The surface this nanobody covers on 5-formyltetrahydrofolate cyclo-ligase from Bacteroidaceae combines two phenylalanines on strands, a loop bearing a cysteine, and helices with acidic side chains.

Target: MSQNNETKIDSYITALMTVYSPATNESDATHWFSTEDVYEAIKKIDPGTSVSLEDVYNSLLMGGFRFQPRPGTLGCEFRWMFKQK

Starting nanobody: EVQLLESGGGEVQPGGSLRLSCAASGFTISSYLMSWYRQAPGKQREWVSYITTKGHTNYAESVKGRFTISRDNAKNTLYLQMSSLRAEDTAVYYCAKLLELDRPYSGRDYKLVWGQGTLVTVKP

A model of the two together, with the target as the first chain:
């Protein structure tokens, strides 16, 4: 059975997917967000949430989003590839 | 002390295969996101692949379908199986250790521990 936090985080990810889809490669990516960027956006909507960075990471991964270093950095800045609809 | 030692590089013909190894000491590889990077002559170091603590893998587009990252936790060793090699794969390949298990990857300041590298040369 899904936990309440997992259900809650999935609803936030679903809402994101009304504006963004997972980018499948670097050329499709319109936005490069960190896990922390997404987490902070969630905290602004629901400051009392118990959602963790790991919950955000896992939910984005399960949503089909790709997490990888940005091109043109020394490979040290990992970001999620988002494509704006 | 944390150490990463790459091996398995060498010369190979186009279309050939090599398996790179990275022996780790001073830490347990299954507790970290582990990565391969490469640096071709005159170019910036670029990311090749990673494997997460849970075993999820990801690959740069240029190597997807041709390279496979894996690990052997009992031997504390990371691997990169390379096949269908091309001239543009010529580079020094580096093993890298990333964040601890309980801290999701962030984009702020990230430090990597690097090995010394192993040279792969794909000859015409």
């Amino acid at each position: 059975m899904s936990q309440n936090n997992e259900t809650k985080i999935d609803s936030y990810i679903t809402a994101l997917m009304t504006v963004y889809s997972p980018a499948t490669n670097e050329s499709d990516a319109t936005h490069w967000f960190s896990t922390e960027d997404v987490y902070e956006a969630i905290k602004k909507i629901d400051p009392g949430t118990s959602v963790s960075l790991e919950d955000v990471y896992n939910s984005l991964l399960m949503g089909g989003f790709r997490f990888q270093p940005r091109p043109g950095t020394l490979g040290c800045e990992f970001r999620w590839m988002f494509k704006q609809k | 002390e944390v150490q990463l030692l790459e091996s398995g590089g060498g010369e190979v013909q186009p279309g050939g295969s090599l398996r790179l190894s990275c022996a780790a000491s001073g830490f347990t590889i299954s507790s970290y996101l582990m990565s391969w990077y490469r640096q071709a002559p005159g170019k910036q170091r670029e990311w090749v692949s990673y494997i997460t603590t849970k075993g999820h893998t990801n690959y740069a587009e240029s190597v997807k379908g041709r390279f496979t990252i894996s690990r052997d936790n009992a031997k504390n060793t990371l691997y990169l199986q390379m096949s269908s090699l091309r001239a543009e794969d010529t580079a020094v390949y580096y093993c890298a250790k990333l964040l601890e298990l309980d801290r999701p990857y962030s984009g702020r300041d990230y430090k990597l521990v690097w090995g010394q590298g192993t040279l792969v040369t794909v000859k015409p």

Every structure and every effect on binding here is computed by a model, not measured. Numbering is sequential along each chain and follows no antibody scheme.

At the start, the binder's Y50, in CDR2, rests against target F67 and F78. Its framework residues Y37 and W47 meet target G75, Q68 and P69, while CDR3 reaches target T35, E36, C76, F78 and R79. All replacements are in the binder.

## Variant 1

What does Y59F do by removing a hydroxyl from CDR2?

Prediction: The rank is about the same, and the start remains the running best. Tyrosine only grazes target R66, and phenylalanine grazes Q68, so the hydroxyl seems to contribute little.

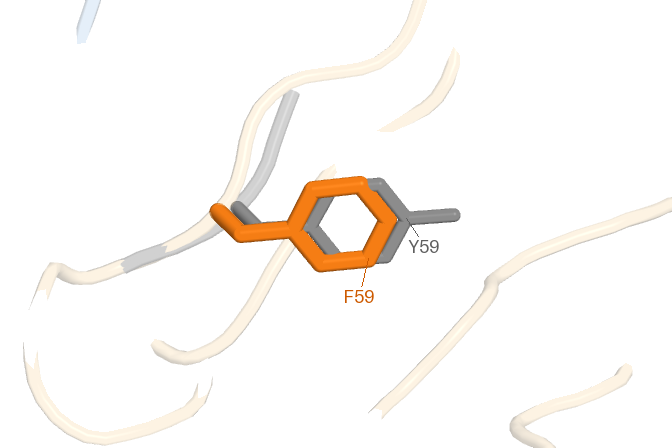
Y59F has no target residue near enough to draw; close-ups show old side chains in gray, new ones in orange and target residues in blue. Dashes in these pictures mark polar contacts in a single prediction; some don't hold up in repeat predictions, and the text doesn't count them.

## Variant 2

How do K54E and Y59I in CDR2 fare with P104S and Y105D in CDR3?

Prediction: The variant ranks worse, and the model cannot place it reliably. Binder K54 had a salt bridge with target E54, so reversing its charge may cause repulsion, though no replacement is isolated.

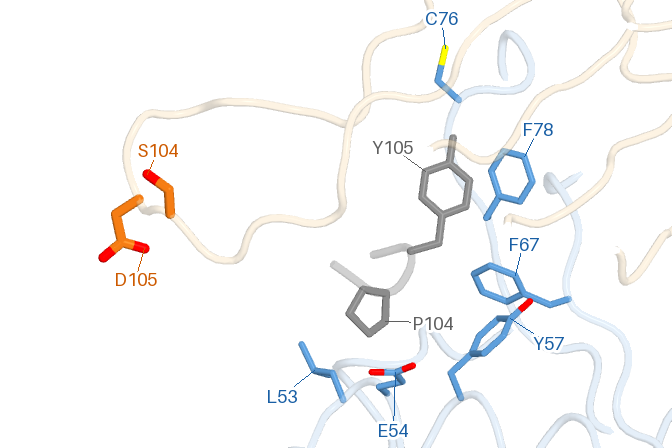
Y105D and P104S, laid onto the earlier pose, with target L53, E54, Y57, F67 and F78.

## Variant 3

What follows from Y50D in CDR2 with Y105W, R108K and L112F in CDR3?

Prediction: Binding is less likely, by the model, and no dependable pose emerges. Y50D is one suspect, since it puts a charge where a ring lay against target F67 and F78.

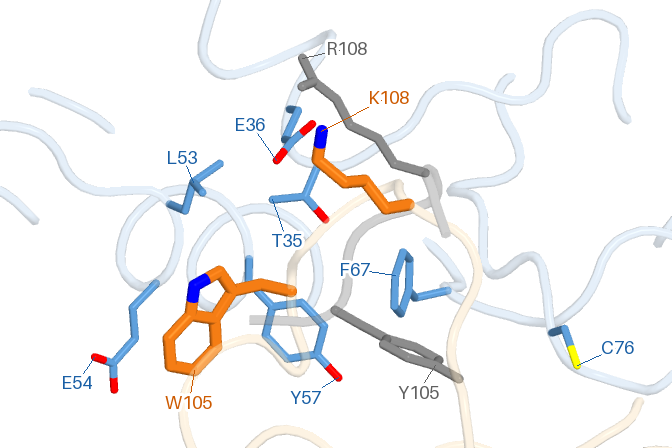
Y105W and R108K near target T35, E36, L53, E54 and Y57.

## Variant 4

And L112F by itself?

Prediction: It ranks better and becomes the running best. Like leucine, phenylalanine lies against target C76. Binder Y110 exchanges its packing on C76 for a backbone hydrogen bond, G107 gains one with target F78, and S106 settles against target E36. The larger ring may help seat CDR3.

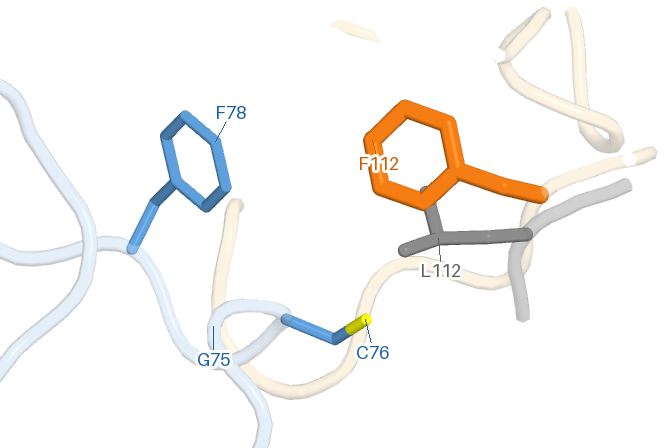
L112F beside target G75, C76 and F78.

## Variant 5

Where does T52G in CDR2 lead, alongside S106T, R108L and Y110W in CDR3?

Prediction: This combination ranks worse. Tryptophan still covers target F67 and F78, but the backbone bond to C76 goes. Leucine cannot keep R108's salt bridge to target E36, and binder R103 loses its own. Any of these losses could contribute.

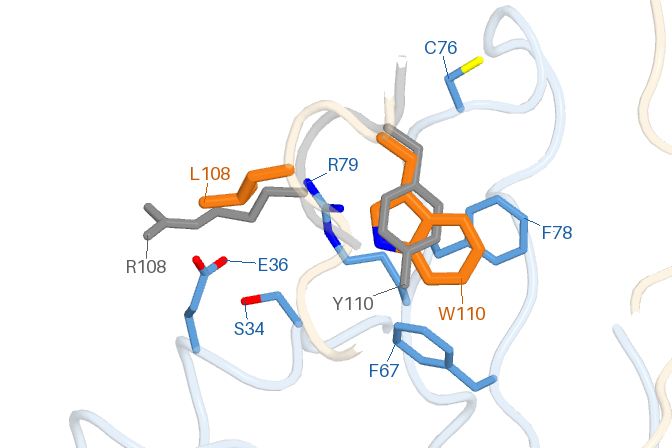
Y110W and R108L with target S34, E36, F67, C76 and F78.

## Variant 6

What happens when Y110T shortens a CDR3 side chain?

Prediction: The design ranks worse. Threonine keeps the backbone bond to target C76 but does not reach F67 and F78. Binder R103 and S106 also lose contacts with target E36. In this version of the loop, the ring seems to supply packing that nothing else replaces.

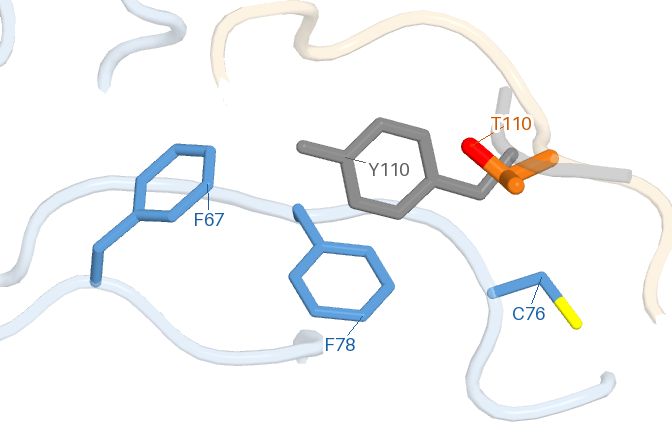
Y110T beside target F67, C76 and F78.

## Variant 7

How about a charge at that position, Y110D?

Prediction: By the model, this variant is far less likely to bind, and its placement is uncertain. Aspartate is costly to strip of water, so it probably suits the spot beside target F67 and F78 poorly while the loop is otherwise unchanged.

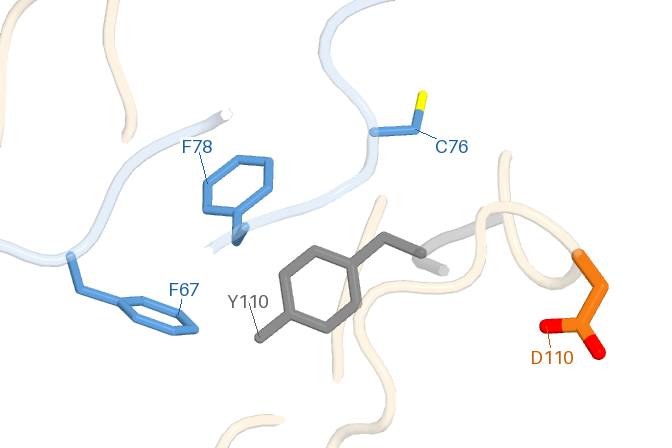
Y110D, laid onto the earlier pose, with target F67, C76 and F78.

## Variant 8

What is the effect of R103S in CDR3?

Prediction: The rank hardly moves, and the replacement is not kept. Arginine's salt bridge to target E36 disappears, and serine finds no lasting partner. That bridge may be dispensable because binder R108 also pairs with E36.

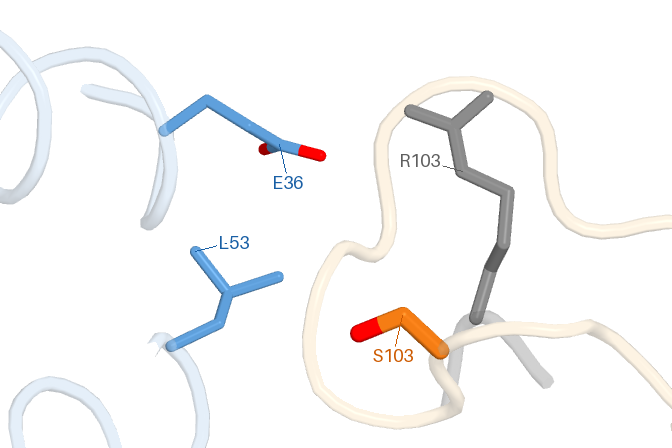
R103S near target E36 and L53.

## Variant 9

What comes of pairing Y105H with G107R in CDR3?

Prediction: The pair ranks far worse, with no trustworthy pose. Binder Y105 had lain along target L53, E54 and Y57, while G107's backbone bonded to target F78 and R79. Histidine may cover less of the helix, or arginine may crowd the loop; the pair cannot separate these explanations.

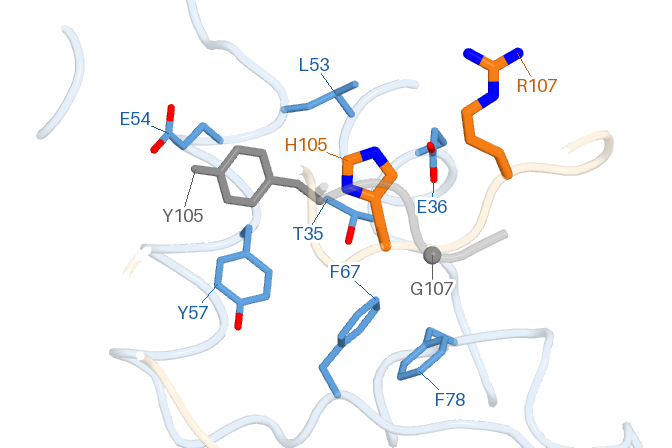
Y105H and G107R with target L53, E54, Y57 and F78.

## Variant 10

What if T53P adds a proline to CDR2 while P104L removes one from CDR3?

Prediction: The variant ranks better, and both replacements join the running best. Binder position 53 makes no stable contact either way, whereas L104 reaches target Y57, which proline did not. This hydrophobic contact may outweigh the loss of binder R103's salt bridge and G107's bond to target F78, though either replacement could also act through loop shape.

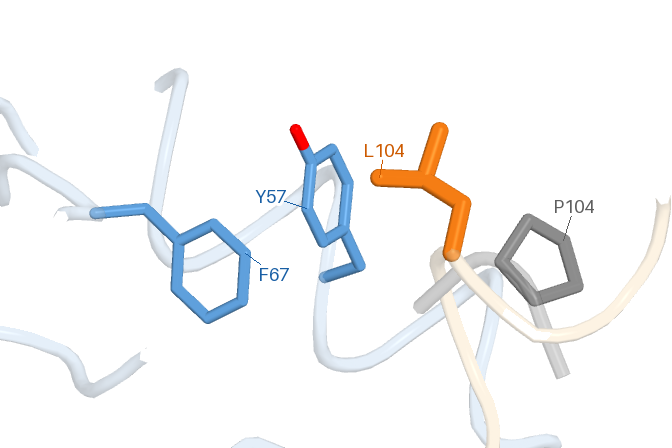
P104L beside target Y57 and F67.

## Variant 11

How does Y110I fare in this loop?

Prediction: It ranks worse. Isoleucine keeps the backbone bond to target C76 and touches C76 and F78, but gives up F67. Although binder L104 picks up F67, R108 loses contacts with target E36, D37 and R79. The cost may therefore lie partly elsewhere in CDR3.

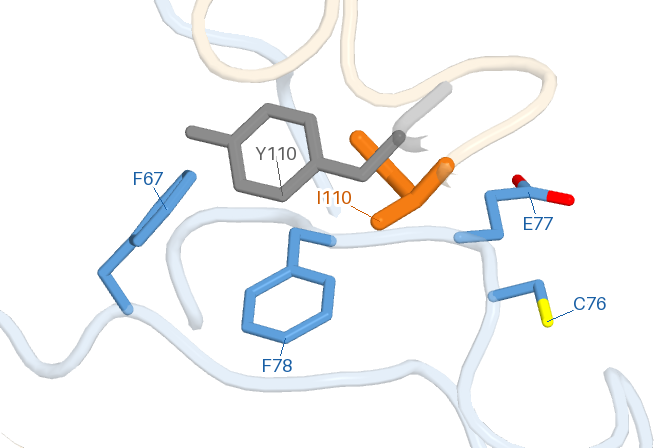
Y110I with target F67, C76, E77 and F78.

## Variant 12

What does L99K do near the base of CDR3?

Prediction: The rank is essentially level, so the running best stands. Neither side chain holds a contact with the target. Binder R108 comes near the like-charged target R79, with no evident penalty.

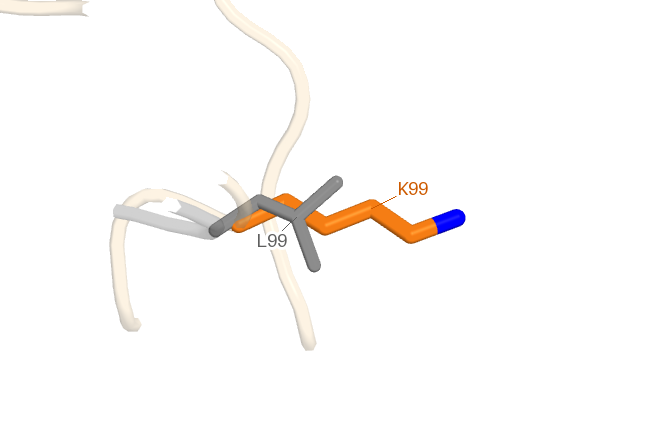
L99K, with no target residue close enough to draw.

## Variant 13

How does N58E in CDR2 combine with Y105R, G107Y and D109E in CDR3?

Prediction: The model finds binding less likely. Binder N58's hydrogen bonds to target R66, F67 and Q68 fade to glancing contacts. Arginine at 105 retains target L53 but leaves E54 and Y57, and tyrosine at 107 adds little. The damage may be shared between the loops.

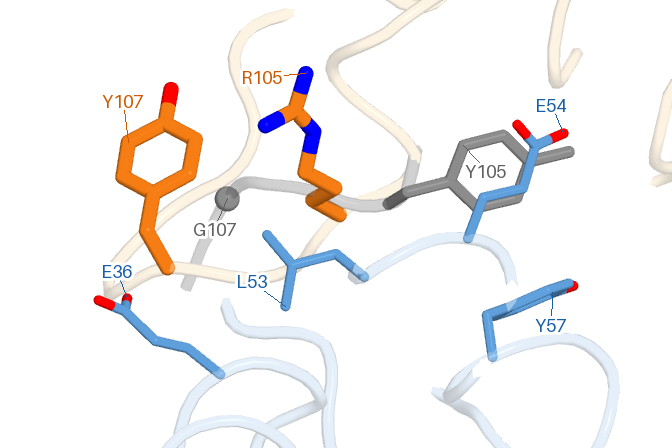
Y105R and G107Y near target E36, L53, E54 and Y57.

## Variant 14

What about a consecutive stretch of CDR3: D109S, Y110D, K111E and F112I?

Prediction: It ranks about the same and is not carried forward. The pose shifts, and D110 holds no target contact, but S109 takes over the backbone bond to target C76 and also bonds to G75. Isoleucine at 112 leaves target F78, which binder L33 now meets. This rearrangement may explain why Y110D is tolerated here.

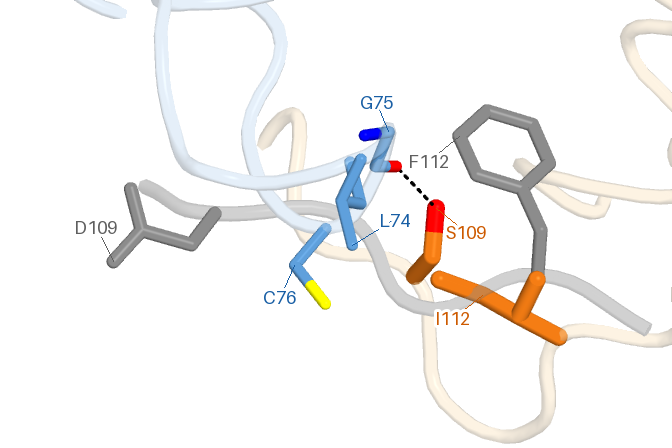
D109S and F112I with target L74, G75 and C76, the old binder laid onto the new pose.

## Variant 15

What results from I29F in CDR1, T52D in CDR2, and L99K and Y110T in CDR3?

Prediction: The variant is more likely to bind, by the model, and becomes the running best. Binder D52 hydrogen-bonds to target Y57, which threonine only brushed. T110 keeps its backbone bond to target C76, adds another hydrogen bond there, and nestles against C76 and F78. F29 and K99 make no lasting contacts, while framework E61 newly engages target E26.

Why might Y110T fit here when it ranked worse alone? Binder L104, absent then, now covers target F67 and may compensate for the missing ring. Still, no single replacement can take the credit.

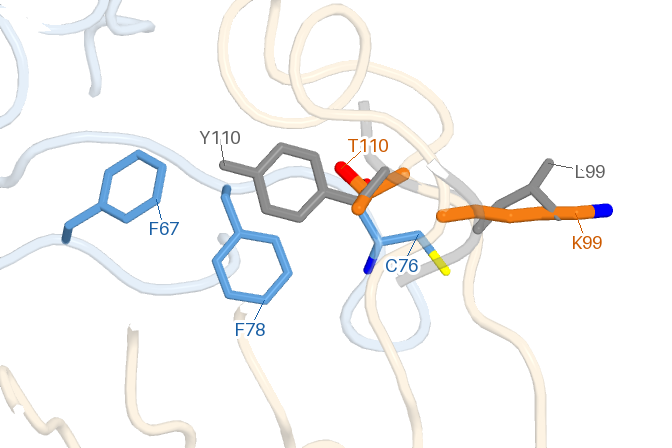
Y110T and L99K, with target F67, C76 and F78.

## Variant 16

What does G107Q do by adding a side chain to CDR3?

Prediction: The design ranks far worse. Glutamine touches target E36, but the backbone bond to target R79 goes, as does binder Y105's backbone pairing with T35 and E36. Glycine probably permits a loop shape that larger residues disturb, consistent with the variants containing G107R and G107Y.

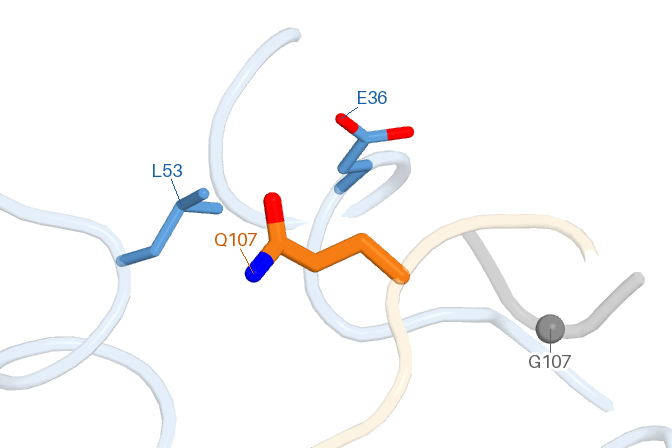
G107Q near target E36 and L53, the old binder laid onto the new pose.

## Variant 17

How does F112L, restoring the original CDR3 residue, fare now?

Prediction: It ranks worse. Phenylalanine rested on target F78, whereas leucine merely skims C76, and binder D109 loses its backbone bond to C76. Single replacements in both directions now favor the ring.

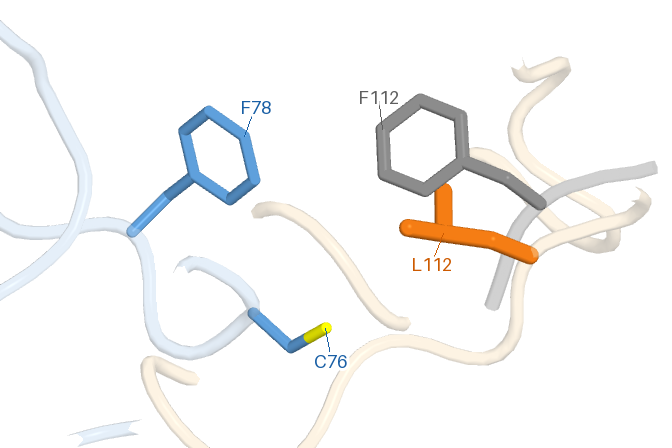
F112L beside target C76 and F78.

## Variant 18

What happens with L33I in CDR1, Y50A and T57E in CDR2, and R108Y in CDR3?

Prediction: Binding is far less likely, by the model, and the pose shifts. Alanine at 50 still touches target F78 but loses tyrosine's packing and hydrogen bond at F67, while E57 lacks the backbone bond to target R66. Tyrosine at 108 meets target E77, apparently without compensating. A loosened CDR2 is a plausible cause, though it is not isolated.

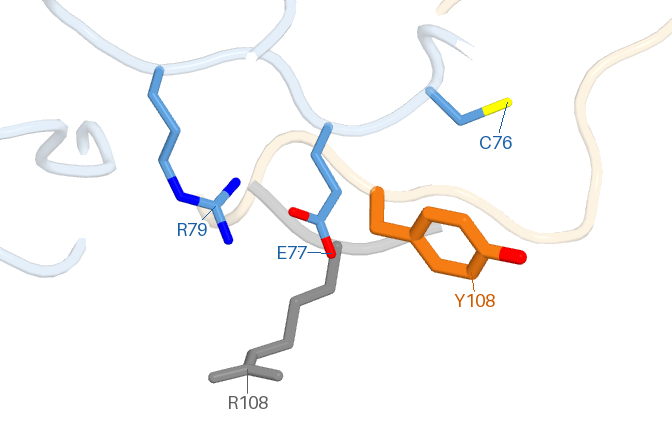
R108Y near target C76, E77 and R79.

## What the target asks of a binder

The overall best is variant 15, which ranks far better than the start and carries I29F, T52D, T53P, L99K, P104L, Y110T and L112F.

Final nanobody: EVQLLESGGGEVQPGGSLRLSCAASGFTFSSYLMSWYRQAPGKQREWVSYIDPKGHTNYAESVKGRFTISRDNAKNTLYLQMSSLRAEDTAVYYCAKLKELDRLYSGRDTKFVWGQGTLVTVKP

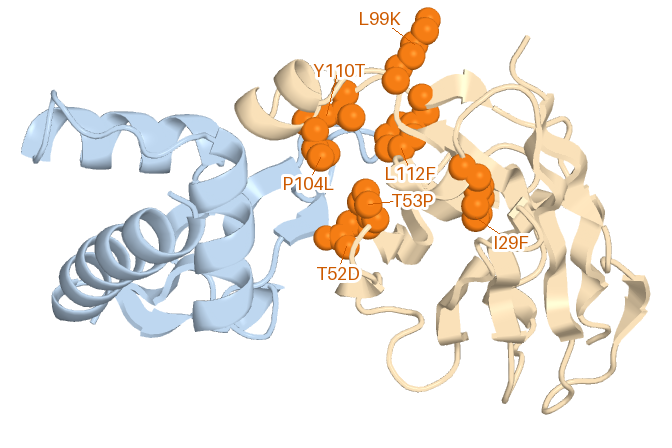
The final complex, with the target pale blue, the binder pale orange and side chains that differ from the start as orange spheres.

The predictions favor hydrophobic cover over target F67 and F78, supplied by binder Y50, L104, T110 and F112. The clearest preference is phenylalanine over leucine at 112. Position 110 depends on its neighbors: tyrosine beats every lone replacement tried, yet threonine serves in the final combination.

Around that patch, the predictions favor hydrogen bonds to the target's backbone: binder Y37 to G75, Y50 and N58 to F67, Y105 to T35 and E36, and D109 and T110 to C76. They support glycine at 107 and, less directly, tyrosine at 105 and aspartate at 52, both meeting target Y57. The salt bridge from binder R103 appears optional.

They disfavor a bulky residue at 107, an uncompensated charge at 110 and, judging only from combined replacements, losing the ring at 50.